A tyrosine on a surface loop, with acidic, basic and greasy side chains nearby, marks the site on our target, a nuclear transport factor 2 family protein from Paenibacillus. The binder is a nanobody, numbered straight along its chain rather than by an antibody scheme. Every structure and outcome here is computed, not measured.

Target: MADGIAGKEDFVITCEEDCGNAPKKELLKRLHIALAGMDTQFMNENFTDGIQMSYVGERIVHGKDQVIESLCQVKYGKTAELHIHHLITHGSTGAADGILVFDDRKRLAFCNVYRFSSTLNAAKIKEITSYFIPLSE

Starting nanobody: QVQLQESGGGLVQAGGSLRLSCAASGNTSSIFYMGWYRQAPGKEREFVAGIFLVFTDYADSVKGRFTISRDNAKNTVYLQMNSLKPEDTAVYYCAAGKGSGTVSYWGQGTQVTVSS

Folding the sequences together gives this model.
């Protein structure tokens, strides 16, 4: 475990490599913690009103409220662990991959690609492309 | 080894409502898709509703009348059936699997009968 973080949440958080060594990396790390813990206020503050989210292989969701609602449905139970393996940013683009582990031992791999509204540190997320892959034991 | 147990079937008058439940037990760690299928006498088993990741899907014949939902904590899926019609009469089967629309396990079925 290269870099673990004990937050306010009831689940274990790890983040490998250079987590948080840049403002957009720190934002994406906090976003994944918010997704795993269902902190919708953080999402509401950091998404553009017209955000689009593509669940690759399924469908595209448009609009901030609809995207947040859809993200709350990803969890299959109480989150037990969040493992962020890689977290990369460049300009107005970012990506993170890792694994969510639920309390019933389900494991869901993810790769999320983000587009920010600008290269500025305060820019909001305008687009998410997500690959979710159920894992076997 | 996964077992699926349906409940909530029965006899109801047209226009009425029923709620089906299906609880998965055993090693549920590979169960990400759950759905409902039905089979009327002399007909093929057909898809009714399914839930996978963040999305629900419905057969056209039940859209607007049936709602599938999931209890996050219990590996249980529900089918709320409103505005029931005689053509909804069938044995309803719970199904489960790893991928969207992929069925690895079936329940034993529960009879739903809608009288006119």
């Amino acid at each position: 475990m290269a870099d673990g973080i004990a937050g306010k949440e009831d689940f274990v958080i790890t983040c490998e490599e250079d987590c948080g060594n840049a403002p957009k990396k720190e934002l994406l790390k906090r976003l994944h913690i918010a997704l795993a813990g269902m902190d919708t206020q953080f999402m509401n503050e950091n998404f553009t009103d017209g955000i689009q989210m593509s669940y690759v292989g399924e469908r595209i969701v448009h609009g901030k409220d609809q995207v947040i609602e859809s993200l709350c449905q990803v969890k299959y139970g109480k989150t037990a662990e969040l493992h962020i393996h890689h977290l990369i940013t460049h300009g107005s683009t970012g990506a993170a991959d890792g694994i969510l582990v639920f309390d019933d031992r389900k494991r869901l791999a993810f790769c999320n690609v983000y587009r920010f509204s600008s290269t500025l540190n305060a820019a909001k997320i305008k687009e998410i492309t997500s690959y979710f892959i159920p894992l076997s034991e | 080894q996964v077992q699926l147990q349906e409940s909530g079937g029965g006899l109801v008058q047209a226009g009425g409502s029923l709620r089906l439940s299906c609880a998965a037990s055993g090693n549920t760690s590979s169960i990400f898709y759950m759905g409902w299928y039905r089979q009327a006498p002399g007909k093929e088993r057909e898809f009714v509703a399914g839930i996978f990741l963040v999305f629900t899907d419905y057969a056209d014949s039940v859209k607007g009348r049936f709602t599938i939902s999931r209890d996050n904590a219990k590996n249980t899926v529900y089918l709320q059936m409103n505005s029931l019609k005689p053509e909804d009469t069938a044995v309803y089967y719970c199904a489960a699997g790893k991928g969207s629309g992929t069925v690895s396990y079936w329940g034993q079925g529960t009879q739903v009968t809608v009288s006119s």

That tyrosine is the target's Y76. Each design mutates the parent, meaning the best design so far, and mutated positions always belong to the binder.

## Position 53

Would L to G at position 53 hurt how this binder sticks? Yes, it is predicted to hurt badly. In the parent, this CDR2 leucine lies against the target's Y76, L108 and F132, and its backbone hydrogen-bonds to Y76. With glycine, the model finds no convincing placement for the binder. Losing a greasy side chain while loosening the backbone probably removes an anchor. We keep the parent.

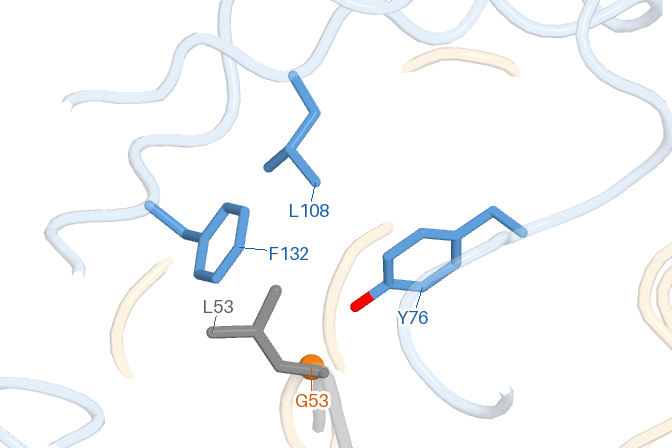
L to G at position 53, overlaid on the parent's pose near Y76, L108 and F132, with the old side chain gray, the new residue orange and the target blue. Each close-up shows one of several predicted models, with close polar atoms joined by dashes; a bond that most other predictions lack is treated as absent in the text.

## Positions 31 and 56

What do I to V at position 31 and T to A at position 56 do to complex formation? They are predicted to favor it. In CDR1, V31 keeps the backbone hydrogen bond to the target's K106. In CDR2, T56 only grazes the target's R59, whereas A56 bonds to it through the backbone. The binder's N72 also gains a bond to the target's K75 backbone. Smaller side chains may let the loops settle, but neither mutation can claim the credit alone. Both carry forward.

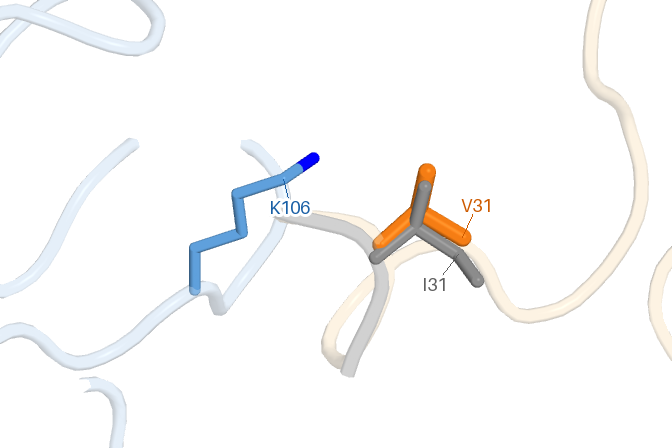
I to V at position 31, beside the target's K106.

## Position 100

Which is predicted to bind more strongly, the parent or a design with S to R at position 100? The new design is computed to be stronger. Serine in CDR3 hardly reaches the target's E58, but arginine forms a salt bridge with it. That pairing seems to outweigh coming close to the target's positive R59. This design becomes the parent.

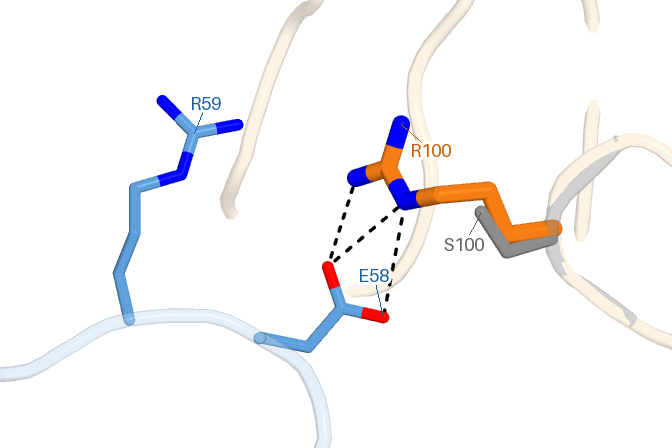
S to R at position 100, with the target's E58 and R59.

## Positions 98 and 99

K to L at position 98 with G to R at position 99: good idea or bad? Good, as predicted affinity rises. K98 rests on the target's P134 and hydrogen-bonds to S136, while L98 gives up that bond and packs against both. R99 brushes the target's I133 and P134, where glycine has no lasting contact. A nonpolar side chain plausibly suits the proline ring, though we cannot separate the two CDR3 mutations. We keep both.

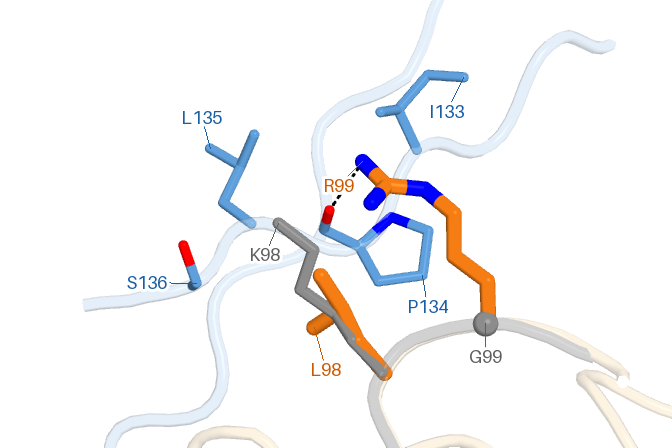
K to L at position 98 and G to R at position 99, along the target's I133 to S136.

## Positions 32 and 55

Tighter or looser after F to V at position 32 and F to W at position 55? Much looser, by prediction. In the parent, CDR1's F32 nestles among the target's Y76, K106, L108 and P134, and CDR2's F55 covers Y55, E58, R59 and V61. The new design docks differently, with V32 skimming the target's R59 and Q73 and W55 taking over much of F32's place. That place may favor an aromatic ring, but either mutation could drive the rearrangement. The parent stays.

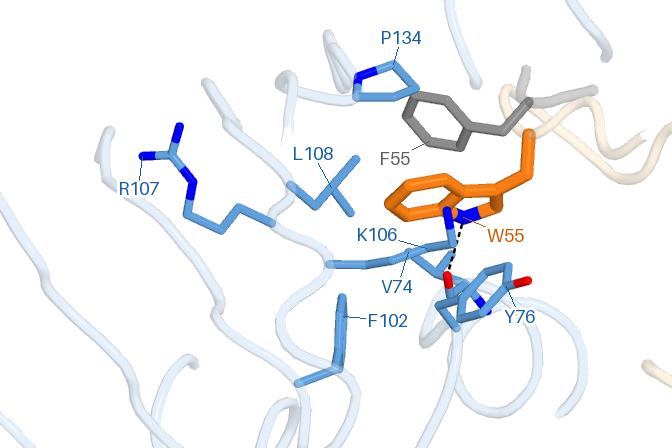
F to W at position 55, with the parent overlaid on the new pose near the target's Y76, F102, L108 and P134.

## Position 55

Would F to E at position 55 hurt binding? No, it is actually predicted to help. The ring's broad contact gives way to a glutamate that lies along the target's R59 and forms a salt bridge with it. The binder's V54 now packs on R59 and bonds to it through the backbone, while A56 lets go and R100 no longer sits near that like charge. Pairing with the arginine seems worth more than covering it. This is our new parent.

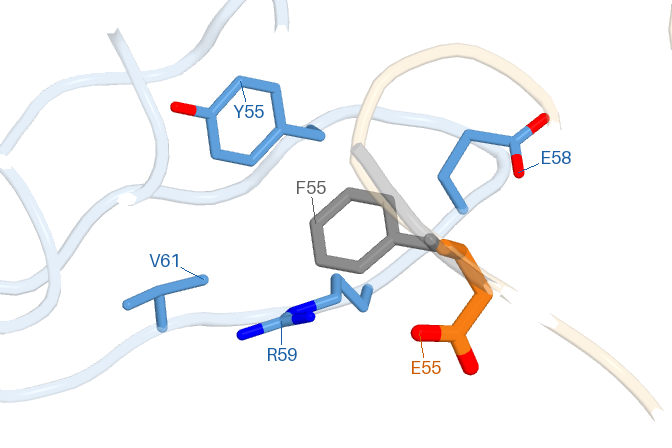
F to E at position 55, among the target's Y55, E58, R59 and V61.

## Positions 29 and 99

How does complex formation fare with S to V at position 29 and R to P at position 99? It is predicted to be strongly disfavored. CDR1's S29 sits against the target's R105 and hydrogen-bonds to E137, and in this parent R99 packs on the target's P134 and bonds to its backbone. The mutant has no reliable modelled placement. Valine lacks the hydroxyl and proline constrains the loop, so either could be responsible. Neither is kept.

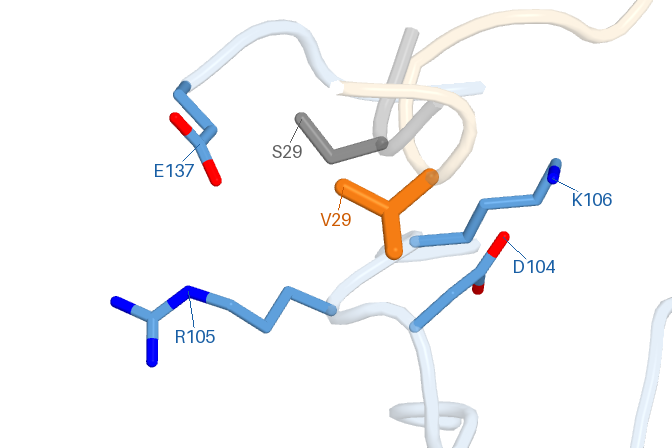
S to V at position 29, overlaid on the parent's pose near the target's R105 and E137.

## Position 54

How does V to F at position 54 rank against the parent? The parent is predicted to bind far more strongly. V54 fits against the target's Y55, R59 and S70. Phenylalanine also reaches V61, Q73 and V74, but the backbone bond to R59 disappears, and the binder's L53 leaves the target's F132. The ring probably pushes CDR2 out of position, so touching more residues need not help. Valine stays.

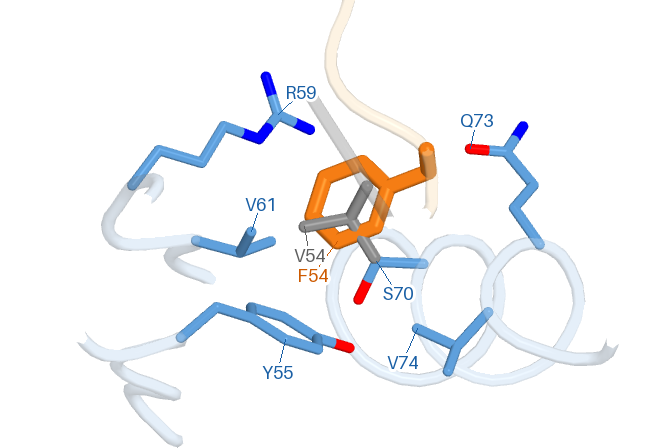
V to F at position 54, with the target's Y55, R59, V61, S70, Q73 and V74.

## Positions 55 and 56

Are E to F at position 55 and A to T at position 56 a good idea? No, predicted binding drops sharply. Both restore starting residues. F55 packs on the target's Y55, E58 and R59, and T56 makes a backbone bond to R59, but the salt bridge goes, as does V54's hold on that arginine. This agrees with the earlier gain from glutamate alone, though threonine may contribute. We keep the parent.

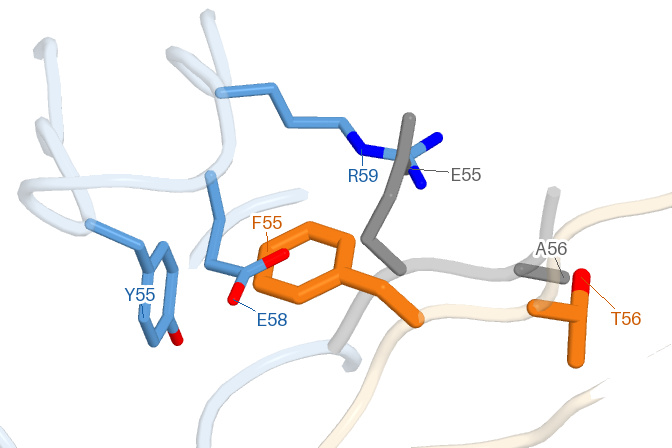
E to F at position 55 and A to T at position 56, near the target's Y55, E58 and R59.

## Positions 28 and 100

Tighter or looser with T to S at position 28 and R to F at position 100? Far looser, the model says. In CDR1, S28 keeps threonine's backbone bond to the target's K106 but loses its bond to D104. F100 makes no lasting contact, so the salt bridge to the target's E58 is gone. The binder's E55 also leaves R59 and ends up beside the like-charged E58. Disrupted charge pairing is a likely cause, although the mutations are not separated. Both are dropped.

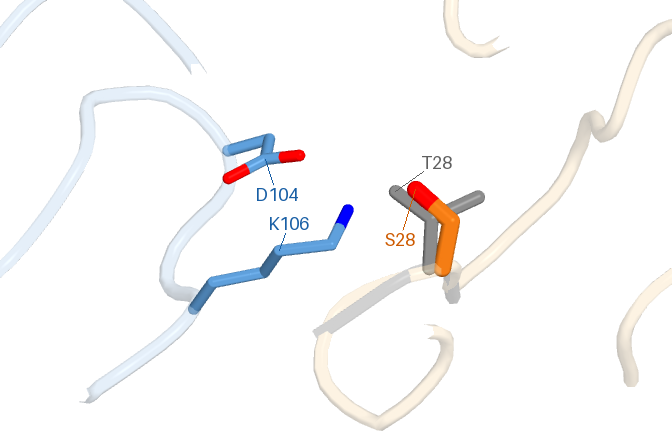
T to S at position 28, with the target's D104 and K106.

## Position 54 again

Would V to P at position 54 hurt? Yes, severely, by prediction. Of valine's contacts with the target, proline keeps only Y55, losing S70 and R59. The binder's F32 also loses its bond to Y76, and L53 its contact with F132. Proline has no backbone NH and restricts the chain, which probably distorts the loop. The parent stands.

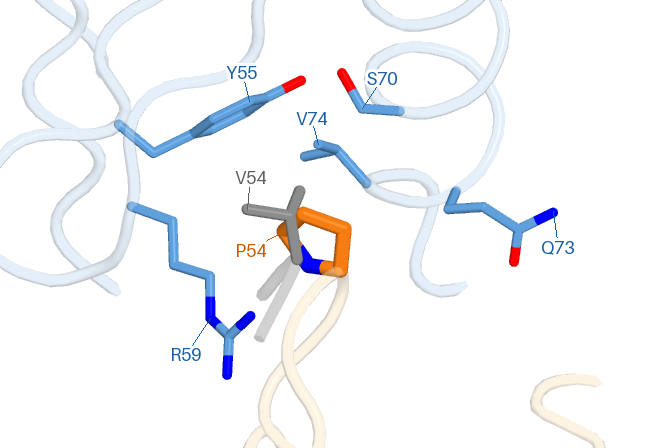
V to P at position 54, near the target's Y55, R59 and S70.

## Position 32

What does F to Y at position 32 mean for complex formation? It is predicted to be heavily disfavored. Tyrosine still touches the target's Y76, K106 and P134, and gains a hydrogen bond to the R107 backbone. Yet it loses the L108 contact and the backbone bond to Y76. Accommodating the hydroxyl may displace the ring from a snug nonpolar seat. We keep phenylalanine.

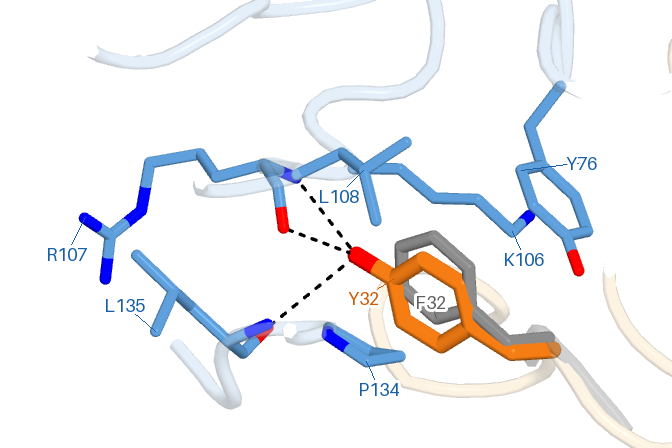
F to Y at position 32, among the target's Y76, K106, R107, L108 and P134.

## Positions 29 and 99 again

Which is expected to be stronger, the parent or a design with S to F at position 29 and R to G at position 99? The parent, by a wide predicted margin. The mutations remove the side chains that bond to the target's E137 and P134, and no dependable complex emerges. This pair cannot tell us which loss matters more. The parent stays.

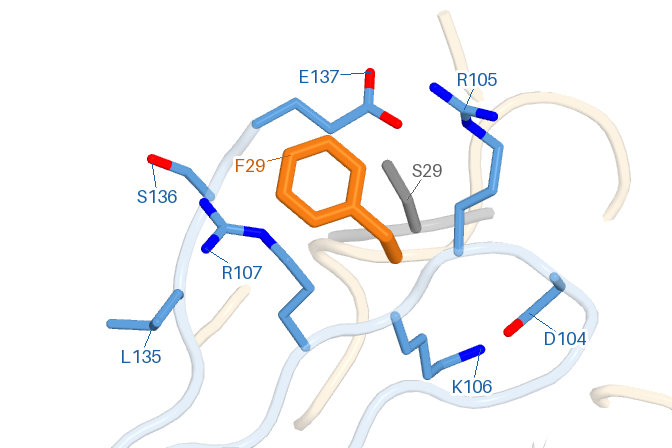
S to F at position 29, overlaid on the parent's pose near the target's R105, K106 and E137.

## Position 29

What about S to F at position 29 alone: good idea or bad? Bad, with a steep predicted drop. F29 replaces serine's contacts with the target's R105 and E137 with nothing steady. The binder shifts, breaking the bonds from V54 to the target's R59 and from R99 to P134. So this mutation is damaging by itself, probably because a bulky ring cannot fill a small polar residue's role. Serine stays.

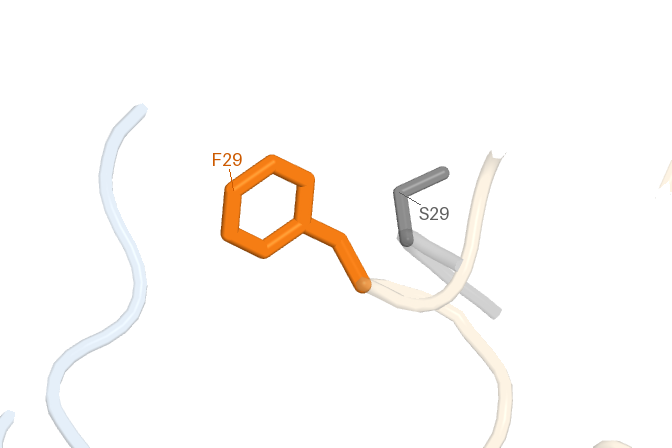
S to F at position 29, with the parent overlaid on the new pose and no target residue near enough to draw.

## Positions 29 and 98

Tighter or looser after S to E at position 29 and L to Y at position 98? Much looser is the prediction, and no trustworthy placement is found. Glutamate would put a negative charge where serine bonds to the target's acidic E137, and tyrosine may crowd the target's P134 and S136, where leucine fits. Either could explain it. We keep the parent.

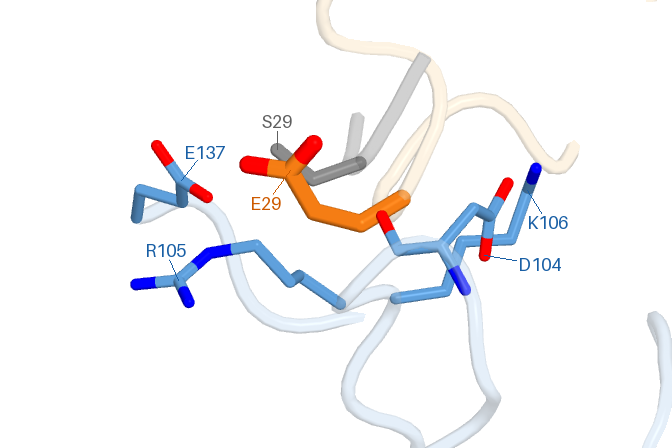
S to E at position 29, overlaid on the parent's pose near the target's D104, R105 and E137.

## What this target wants

The best design overall carries V31, A56, R100, L98, R99 and E55. It is predicted to bind far better than the start, with a confidently modelled interface.

Final nanobody: QVQLQESGGGLVQAGGSLRLSCAASGNTSSVFYMGWYRQAPGKEREFVAGIFLVEADYADSVKGRFTISRDNAKNTVYLQMNSLKPEDTAVYYCAAGLRRGTVSYWGQGTQVTVSS

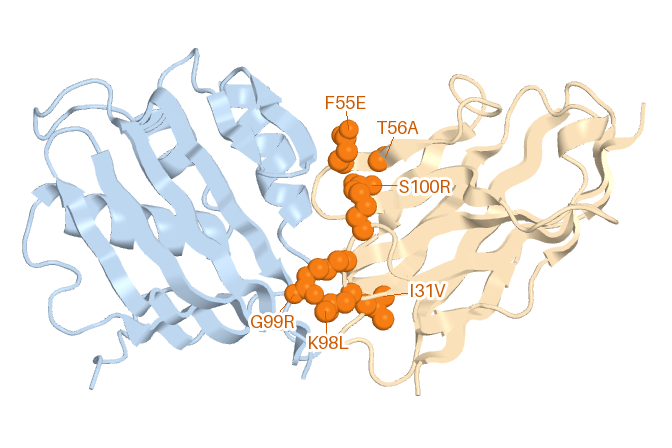
The final complex, with the target pale blue, the binder pale orange and the side chains that differ from the start as orange spheres.

The predictions favor a nonpolar center, with the binder's F32 and L53 against the target's Y76 and a compact V54 alongside. Around it they favor matched charges: E55 for the target's R59, and R100 for its E58. A small polar S29 suits the target's E137, while L98 and R99, supported only as a pair, lie along its P134.

They argue against glycine at binder position 53, tyrosine at 32, phenylalanine or proline at 54, and a bulky ring at 29. Above all, they discourage buying extra contacts at the cost of the backbone hydrogen bonds that appear to hold the loops on Y76 and R59.